Target, an AMP-binding enzyme C-terminal domain-containing protein from Pseudomonadota: MELNDDGSISFVGHADDVITTSGYRVGPFDVESALIEHPAVIEAAVIGKPDPERTELIKAFVVLHAGFQGDDILAEALRQHVRKRLSAHAYPREIAFVRELPKTPSGKIQRFLLRRQEVAQAQPG

Starting design, a helical minibinder of 83 residues: MSILDALRRNDYDEFIRLVRERIYRPPPEVSEREMRILKLSLIIARLYLMYIDDEYYDEEYYRRIERYLRRAIRRLYRYIRRQ

Predicted structure:
């Protein structure tokens, strides 16, 4: 991992966290770091959602600052920002605007709950 | 307790709580630059806490992350004092 004084970070992290999408490996923290660069974004959690075509697709759950609306225009702006900042393979194909992220009592984000919700919704019945 | 005090005490759970409070309800004087530093510091602290108790733990790697976090917050503190 490279940490820069200007606030940019490269997360060459644990293999356990890596999202595999269309044969590419993407770090969820790299995507989150790119997303929070946008003035509208307070916080983000990024997961790999199972996908029959891509193995996983990147889904971001985004909390917005007051005064911003979570609409398709903003979602596309965020996708393009991440695409330019990282790569064409690393942008979140799905973005959900949420009021809050699931947290433990100590404040840790529970990405596994988000992933479990997405897996359950993807399976009929 | 202040954000800097939480770091001095190695209380990363309290640090995260205080940083979130400032991000979610920012005072009017908080600049975009301060917001970016706080938001990035939150991600770094989350990364640090997520992996320090893991069986797969690279002490050298996570000491670098901790050092960067402390530098970022000290820089932020100096920036705030200039405002």
């Amino acid at each position: 991992m490279e940490l820069n004084d200007d606030g940019s970070i490269s997360f060459v992290g644990h293999a356990d966290d890596v999202i595999t999408t269309s044969g590419y490996r993407v770090g969820p923290f790299d995507v989150e770091s790119a997303l929070i660069e946008h003035p509208a974004v307070i916080e983000a959690a990024v997961i790999g959602k199972p996908d029959p075509e891509r193995t996983e697709l990147i889904k971001a759950f985004v909390v917005l600052h007051a005064g911003f609306q979570g609409d398709d225009i903003l979602a596309e702006a965020l996708r393009q920002h991440v695409r330019k900042r990282l790569s064409a393979h690393a942008y979140p194909r799905e973005i959900a605007f949420v009021r809050e992220l699931p947290k433990t009592p100590s404040g840790k984000i529970q990405r596994f709950l988000l992933r479990r919700q997405e897996v359950a919704q993807a399976q009929p019945g | 307790m202040s954000i800097l005090d939480a770091l001095r005490r190695n209380d990363y759970d309290e640090f995260i709580r205080l940083v979130r409070e400032r991000i979610y309800r920012p005072p009017p004087e908080v600049s975009e630059r301060e917001m970016r530093i706080l938001k990035l510091s939150l991600i770094i602290a989350r990364l640090y806490l997520m992996y320090i108790d893991d069986e797969y733990y690279d002490e050298e790697y996570y000491r670098r992350i901790e050092r960067y976090l402390r530098r970022a917050i000290r820089r932020l503190y100096r920036y705030i004092r200039r405002q």

The site on the target includes a helix bearing F29, E32 and I36, a strand bearing I42 and E43, and a loop running through K103 and K108 toward R111. All structures and binding outcomes here come from computation, and none has been measured. Mutations are always in the binder, and each round is built on and compared with the best design so far.

## Round 1: I43F+I65Y

Binder I43, in helix 3, nestles against target F11, F29, E32, S33 and I36, while I65 in helix 4 touches target M1. What does I43F+I65Y do?

It ranks far worse, with no reliable placement on the target. A ring may be too bulky at the enclosed position 43, though either mutation could be responsible.

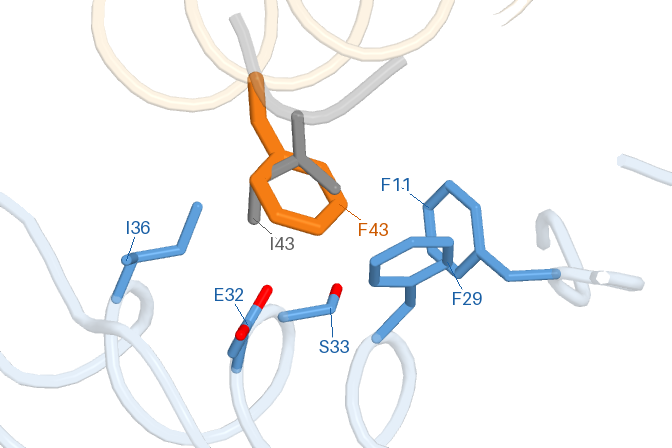
I43F near target F11, F29 and I36, with the old side chain gray, the new one orange and target residues blue. Dashes in these pictures mark polar contacts in a single prediction; the text goes by what most predictions agree on, which may be fewer bonds.

## Round 2: I16V

Binder I16, in helix 2, only grazes target G107. What follows when I16V trims away one carbon?

Computed binding goes up, and I16V is kept. V16 has no lasting target contact, but the binder shifts: its I23, K39 and L42 gain contacts with target H65, H38 and I36, respectively, while its R20 loses a salt bridge to target E43. The benefit is probably indirect.

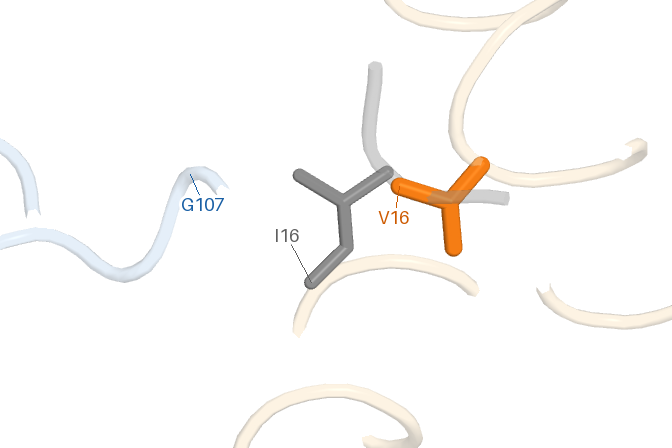
I16V beside target G107.

## Round 3: Y24R+M50D

Binder Y24, in helix 2, rests on target I42 and hydrogen-bonds to E43 and K103. Binder M50, in helix 3, lies against target V12 and F29. How does Y24R+M50D fare?

The pair is predicted to destabilize the complex. The binder moves, with D50 touching target K108 and R24 near the similarly positive target K103. Lost packing and charge repulsion may both contribute.

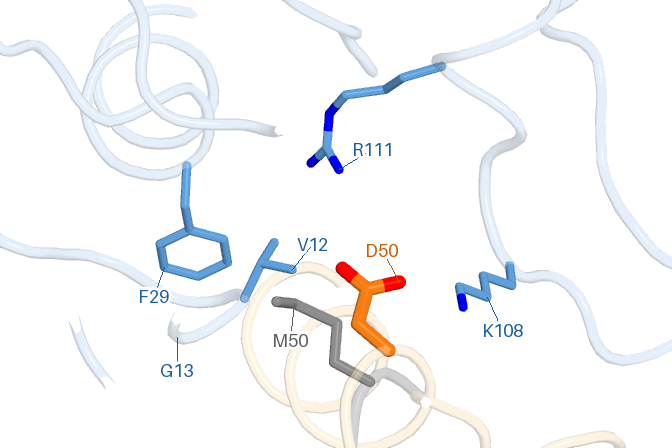
M50D with target V12, F29, K108 and R111.

## Round 4: R67M+R75W

In binder helix 4, R67 and R75 form salt bridges with target E2 and E37, and R75 also lies near the positive target R85. What happens with R67M+R75W?

Computed binding goes down. Neither new side chain holds a target contact, suggesting that the salt bridges are worth more than any repulsion relieved.

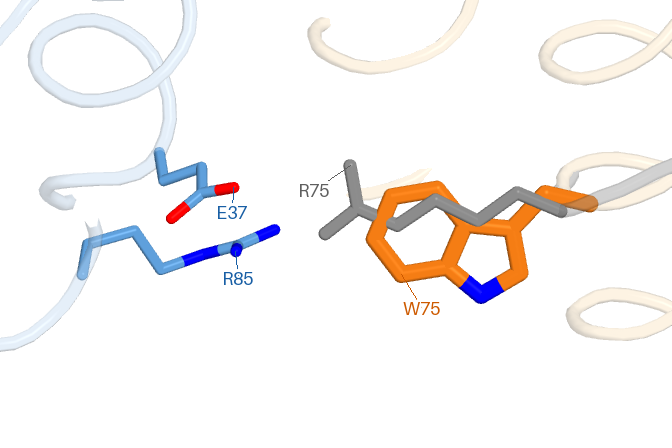
R75W with target E37 and R85.

## Round 5: Y24R+M35Y+L42Y

Binder Y24 meets target I42, E43 and K103, while M35 and L42 in binder helix 3 touch target H65 and I36. Where does Y24R+M35Y+L42Y rank?

It ranks far worse, and no dependable complex emerges. With simultaneous changes and no contacts to inspect, the cause stays open.

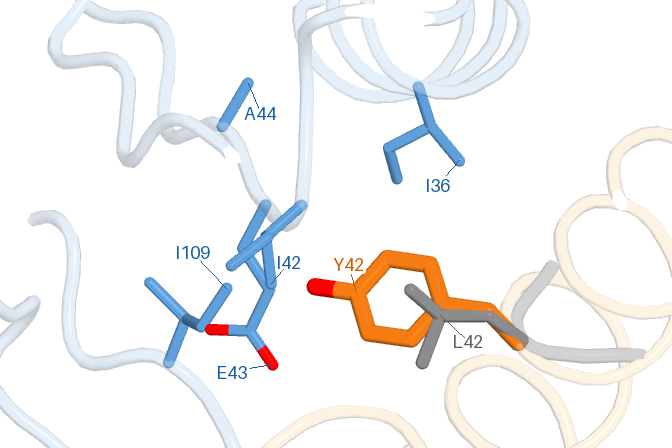
L42Y overlaid on the earlier pose, near target I36, I42 and E43.

## Round 6: Y24I+R46V+R71K

Binder R46, in helix 3, lies across target F29 and I36 and pairs with E32. Binder R71, in helix 4, pairs with target E2, and Y24 hydrogen-bonds to target E43 and K103. What is the effect of Y24I+R46V+R71K?

Computed binding drops sharply, leaving the binder's position uncertain. Lysine preserves its position's charge, so the polar groups lost at 24 and 46 are likelier causes.

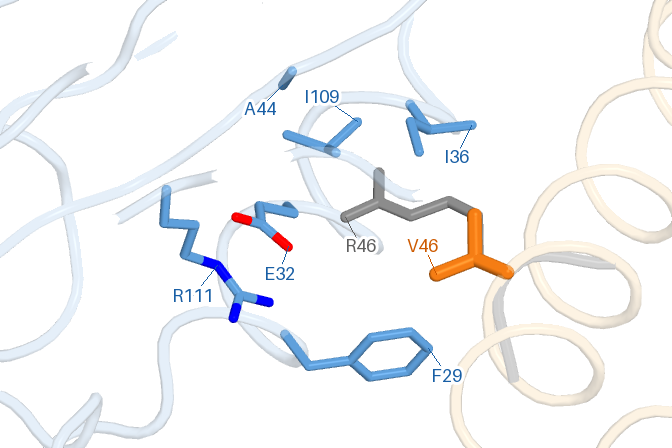
R46V overlaid on the earlier pose, near target F29, E32 and I36.

## Round 7: Y68W

Binder Y68, in helix 4, touches target E2 and V12 and hydrogen-bonds to the backbone of M1. How does the larger ring of Y68W compare?

It ranks worse. W68 still touches target E2 and V12, but the hydrogen bond is gone, and binder I23 loses contact with target I42. Either loss could explain the decline.

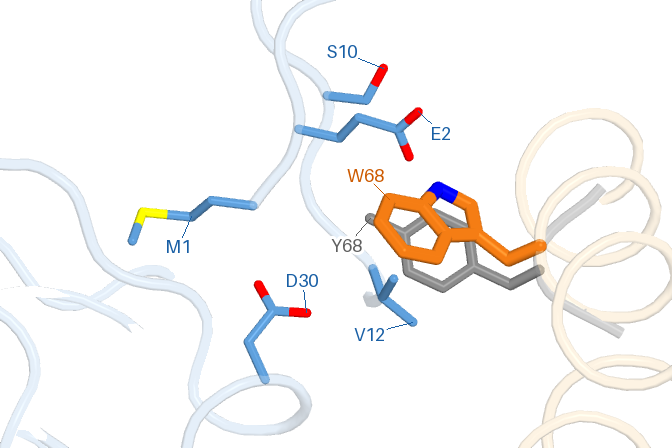
Y68W with target M1, E2 and V12.

## Round 8: L42R+Y68E

Binder L42 leans on target I36, and binder Y68 on target E2 and V12. What comes of charging both with L42R+Y68E?

The change is predicted to destabilize the complex greatly, and no trustworthy arrangement is found. Charges may be poor substitutes for this packing, particularly a glutamate near target E2.

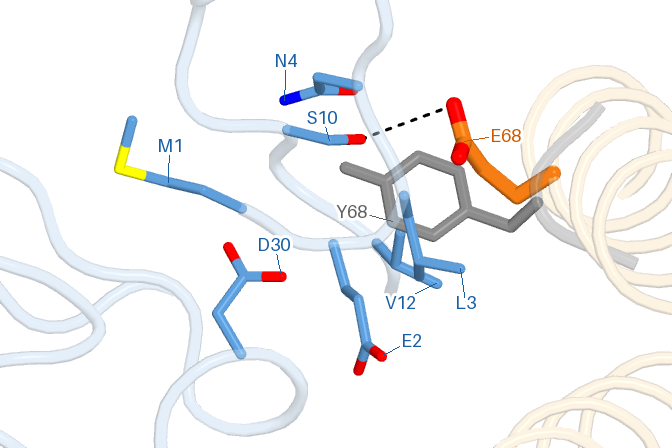
Y68E with target M1, E2, V12 and D30.

## Round 9: D13E+L40R+M50E

Binder D13 in helix 2 and L40 in helix 3 have no persistent target contacts, while M50 touches target V12 and F29. Which way does D13E+L40R+M50E move computed binding?

It goes up, and all three mutations carry forward. Binder E50 forms a salt bridge with target R111 and touches K108, despite lying near the negative D17. Binder E13 reaches target S106, and R40 brushes target S33 and I36. The binder also shifts, restoring its R20 salt bridge to target E43. Better charge pairing is a plausible reason, but no single mutation can take the credit.

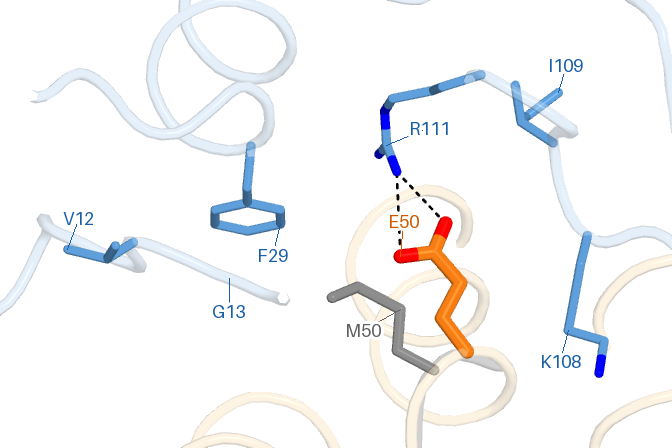
M50E with target F29, K108 and R111.

## Round 10: I23T

Binder I23, in helix 2, sits against target I42. What does I23T change?

Computed binding falls steeply, with no convincing bound structure. The smaller, more polar threonine probably cannot sustain the hydrophobic contact.

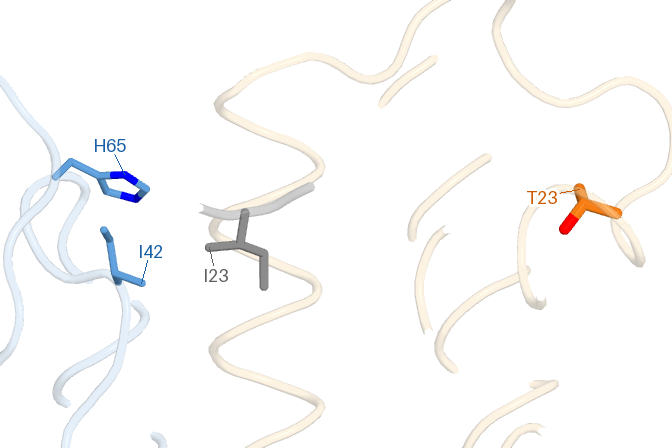
I23T overlaid on the earlier pose, near target I42 and H65.

## Round 11: E13Y+I44V

Binder E13 touches target S106, and I44 in helix 3 touches target F29. How does the complex respond to E13Y+I44V?

The pair is predicted to stabilize it and joins the best design so far. Y13 and V44 keep the same partners, while binder E50 stops touching target K108. These contacts do not explain the gain.

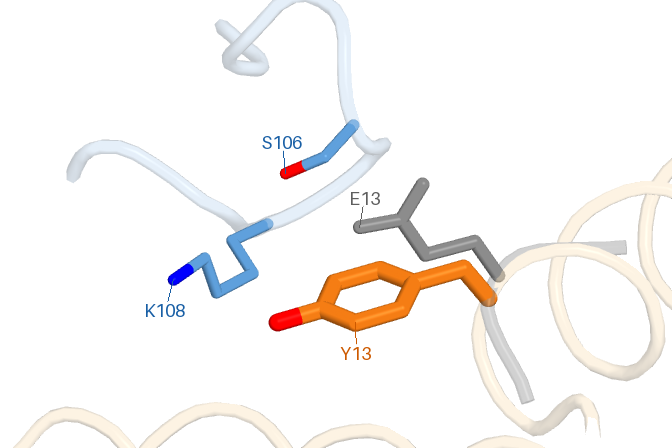
E13Y with target S106 and K108.

## Round 12: R20F+D54N+I80L

Binder R20, in helix 2, pairs with target E43, lies along K103 and hydrogen-bonds to the G107 backbone. Binder D54, in a loop, touches target H14, while I80 in helix 4 has no regular partner. What does R20F+D54N+I80L bring?

It ranks far worse. In a shifted pose, F20 touches target E43 but cannot form a salt bridge, and neither N54 nor L80 holds a target contact. Losing arginine's polar interactions seems the likeliest cause, though this round does not isolate it.

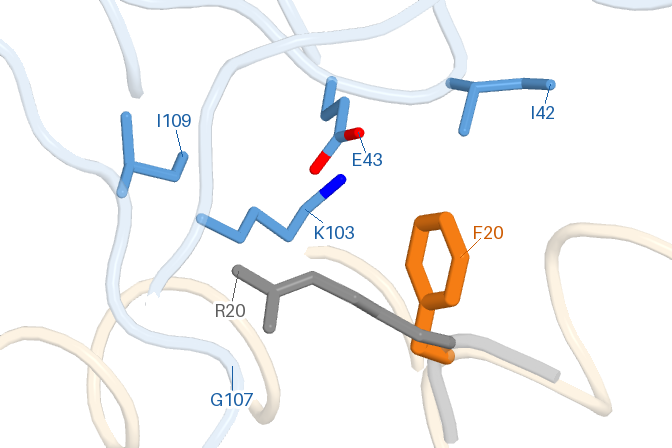
R20F with target E43, K103 and G107.

## Round 13: R20Q+K39R+D53F

In binder helix 3, K39 hydrogen-bonds to the target backbone at I36, H38 and V41, and D53 pairs with target K108. Binder R20 pairs with target E43. How does R20Q+K39R+D53F perform?

Computed binding goes far down, and the binder finds no clear placement. Q20 and F53 cannot form salt bridges, and arginine may fit poorly where lysine's compact tip sits. Any of these could matter.

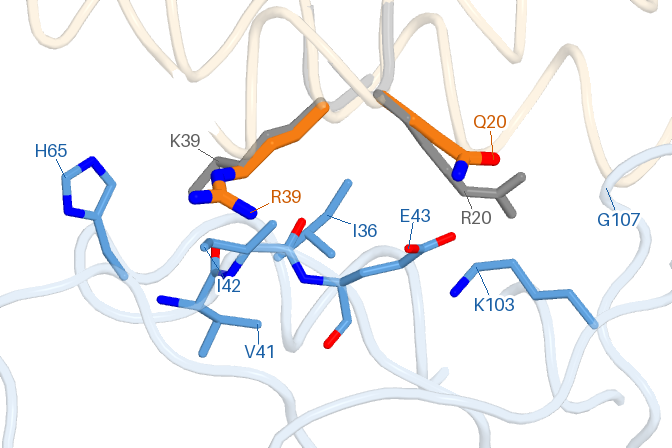
K39R+R20Q overlaid on the earlier pose, near target I36, V41, E43 and G107.

## Round 14: L42Y

Binder L42 now rests against target E43. What does L42Y do by itself?

It is predicted to destabilize the complex severely. Y42 adds a hydrogen bond to target E43, but binder R20 and R46 lose theirs to the target backbone at G107 and A44. The larger ring seems to disturb its neighbors, so a new hydrogen bond need not be a net gain.

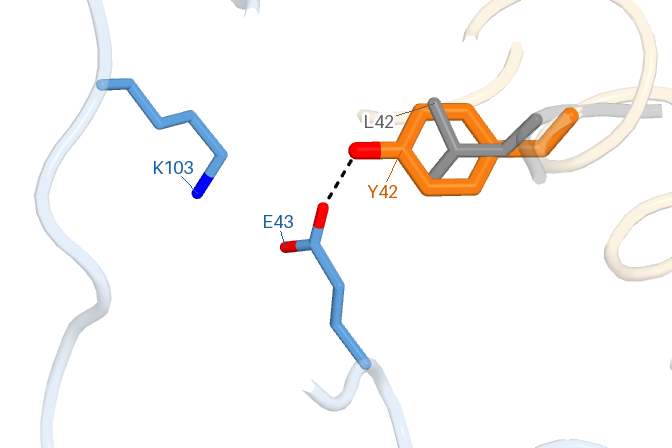
L42Y with target E43 and K103.

## Round 15: Y13P+R40E+E66Y

Binder Y13 touches target S106, R40 skims target F29, S33 and I36, and E66 in binder helix 4 has no stable target contact. Where does Y13P+R40E+E66Y land?

It ranks worse. The pose shifts, yet P13 still meets target S106, E40 grazes target I36 and Y66 stays unengaged. The contacts reveal little, though proline may strain helix 2.

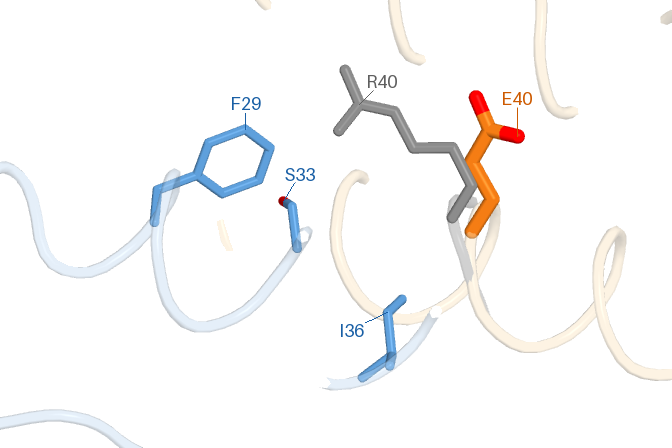
R40E with target F29, S33 and I36.

## Round 16: R20M

Binder R20 links target E43 and G107 but lies against the positive K103. What happens when R20M puts a long, uncharged side chain there?

Computed binding goes down sharply. M20 still touches target K103 but makes neither polar link, and as the binder shifts, its R46 loses bonds to target E32 and A44. Arginine's charged tip appears to hold the wider interface in register.

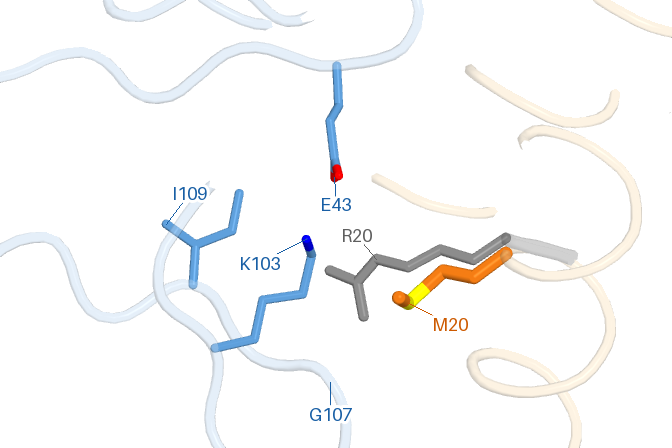
R20M with target E43, K103 and G107.

## What the target favors

The best design overall carries D13Y+I16V+L40R+I44V+M50E and ranks far better than the start, with a confidently predicted interface: MSILDALRRNDYYEFVRLVRERIYRPPPEVSEREMRILKRSLIVARLYLEYIDDEYYDEEYYRRIERYLRRAIRRLYRYIRRQ

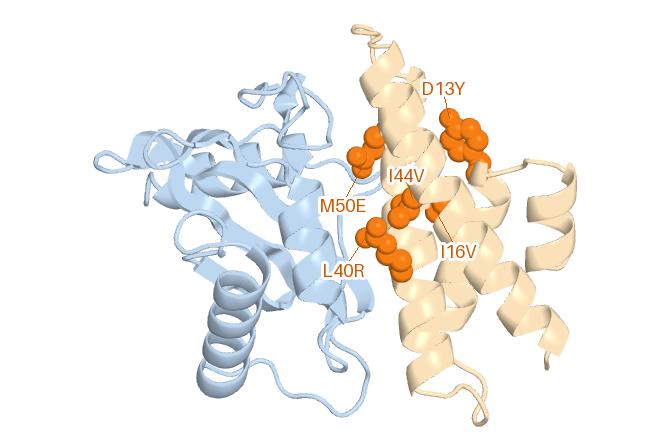
The whole final complex, with the target pale blue, the binder pale orange and side chains that differ from the start as orange spheres.

The predictions favor a hydrophobic center, with binder I23 and Y24 on target I42, and binder I43, V44, L47 and Y68 around target F29. Complementary charges surround it: binder R20 and R46 meet target E43, R46 also meets target E32, and binder E50 and D53 pair with target R111 and K108. Binder K39 grips exposed target backbone.

Single mutations give the firmest guidance, favoring valine at binder position 16, arginine at 20, a hydrophobic isoleucine at 23, leucine over tyrosine at 42, and tyrosine over tryptophan at 68. Support for binder Y13, R40, V44 and E50 comes only from combinations, as does the case for preserving Y24, K39, I43, R46 and D53. Above all, the predictions argue against removing the charge at 20, placing a small polar residue at 23, or adding a bulky ring at 42.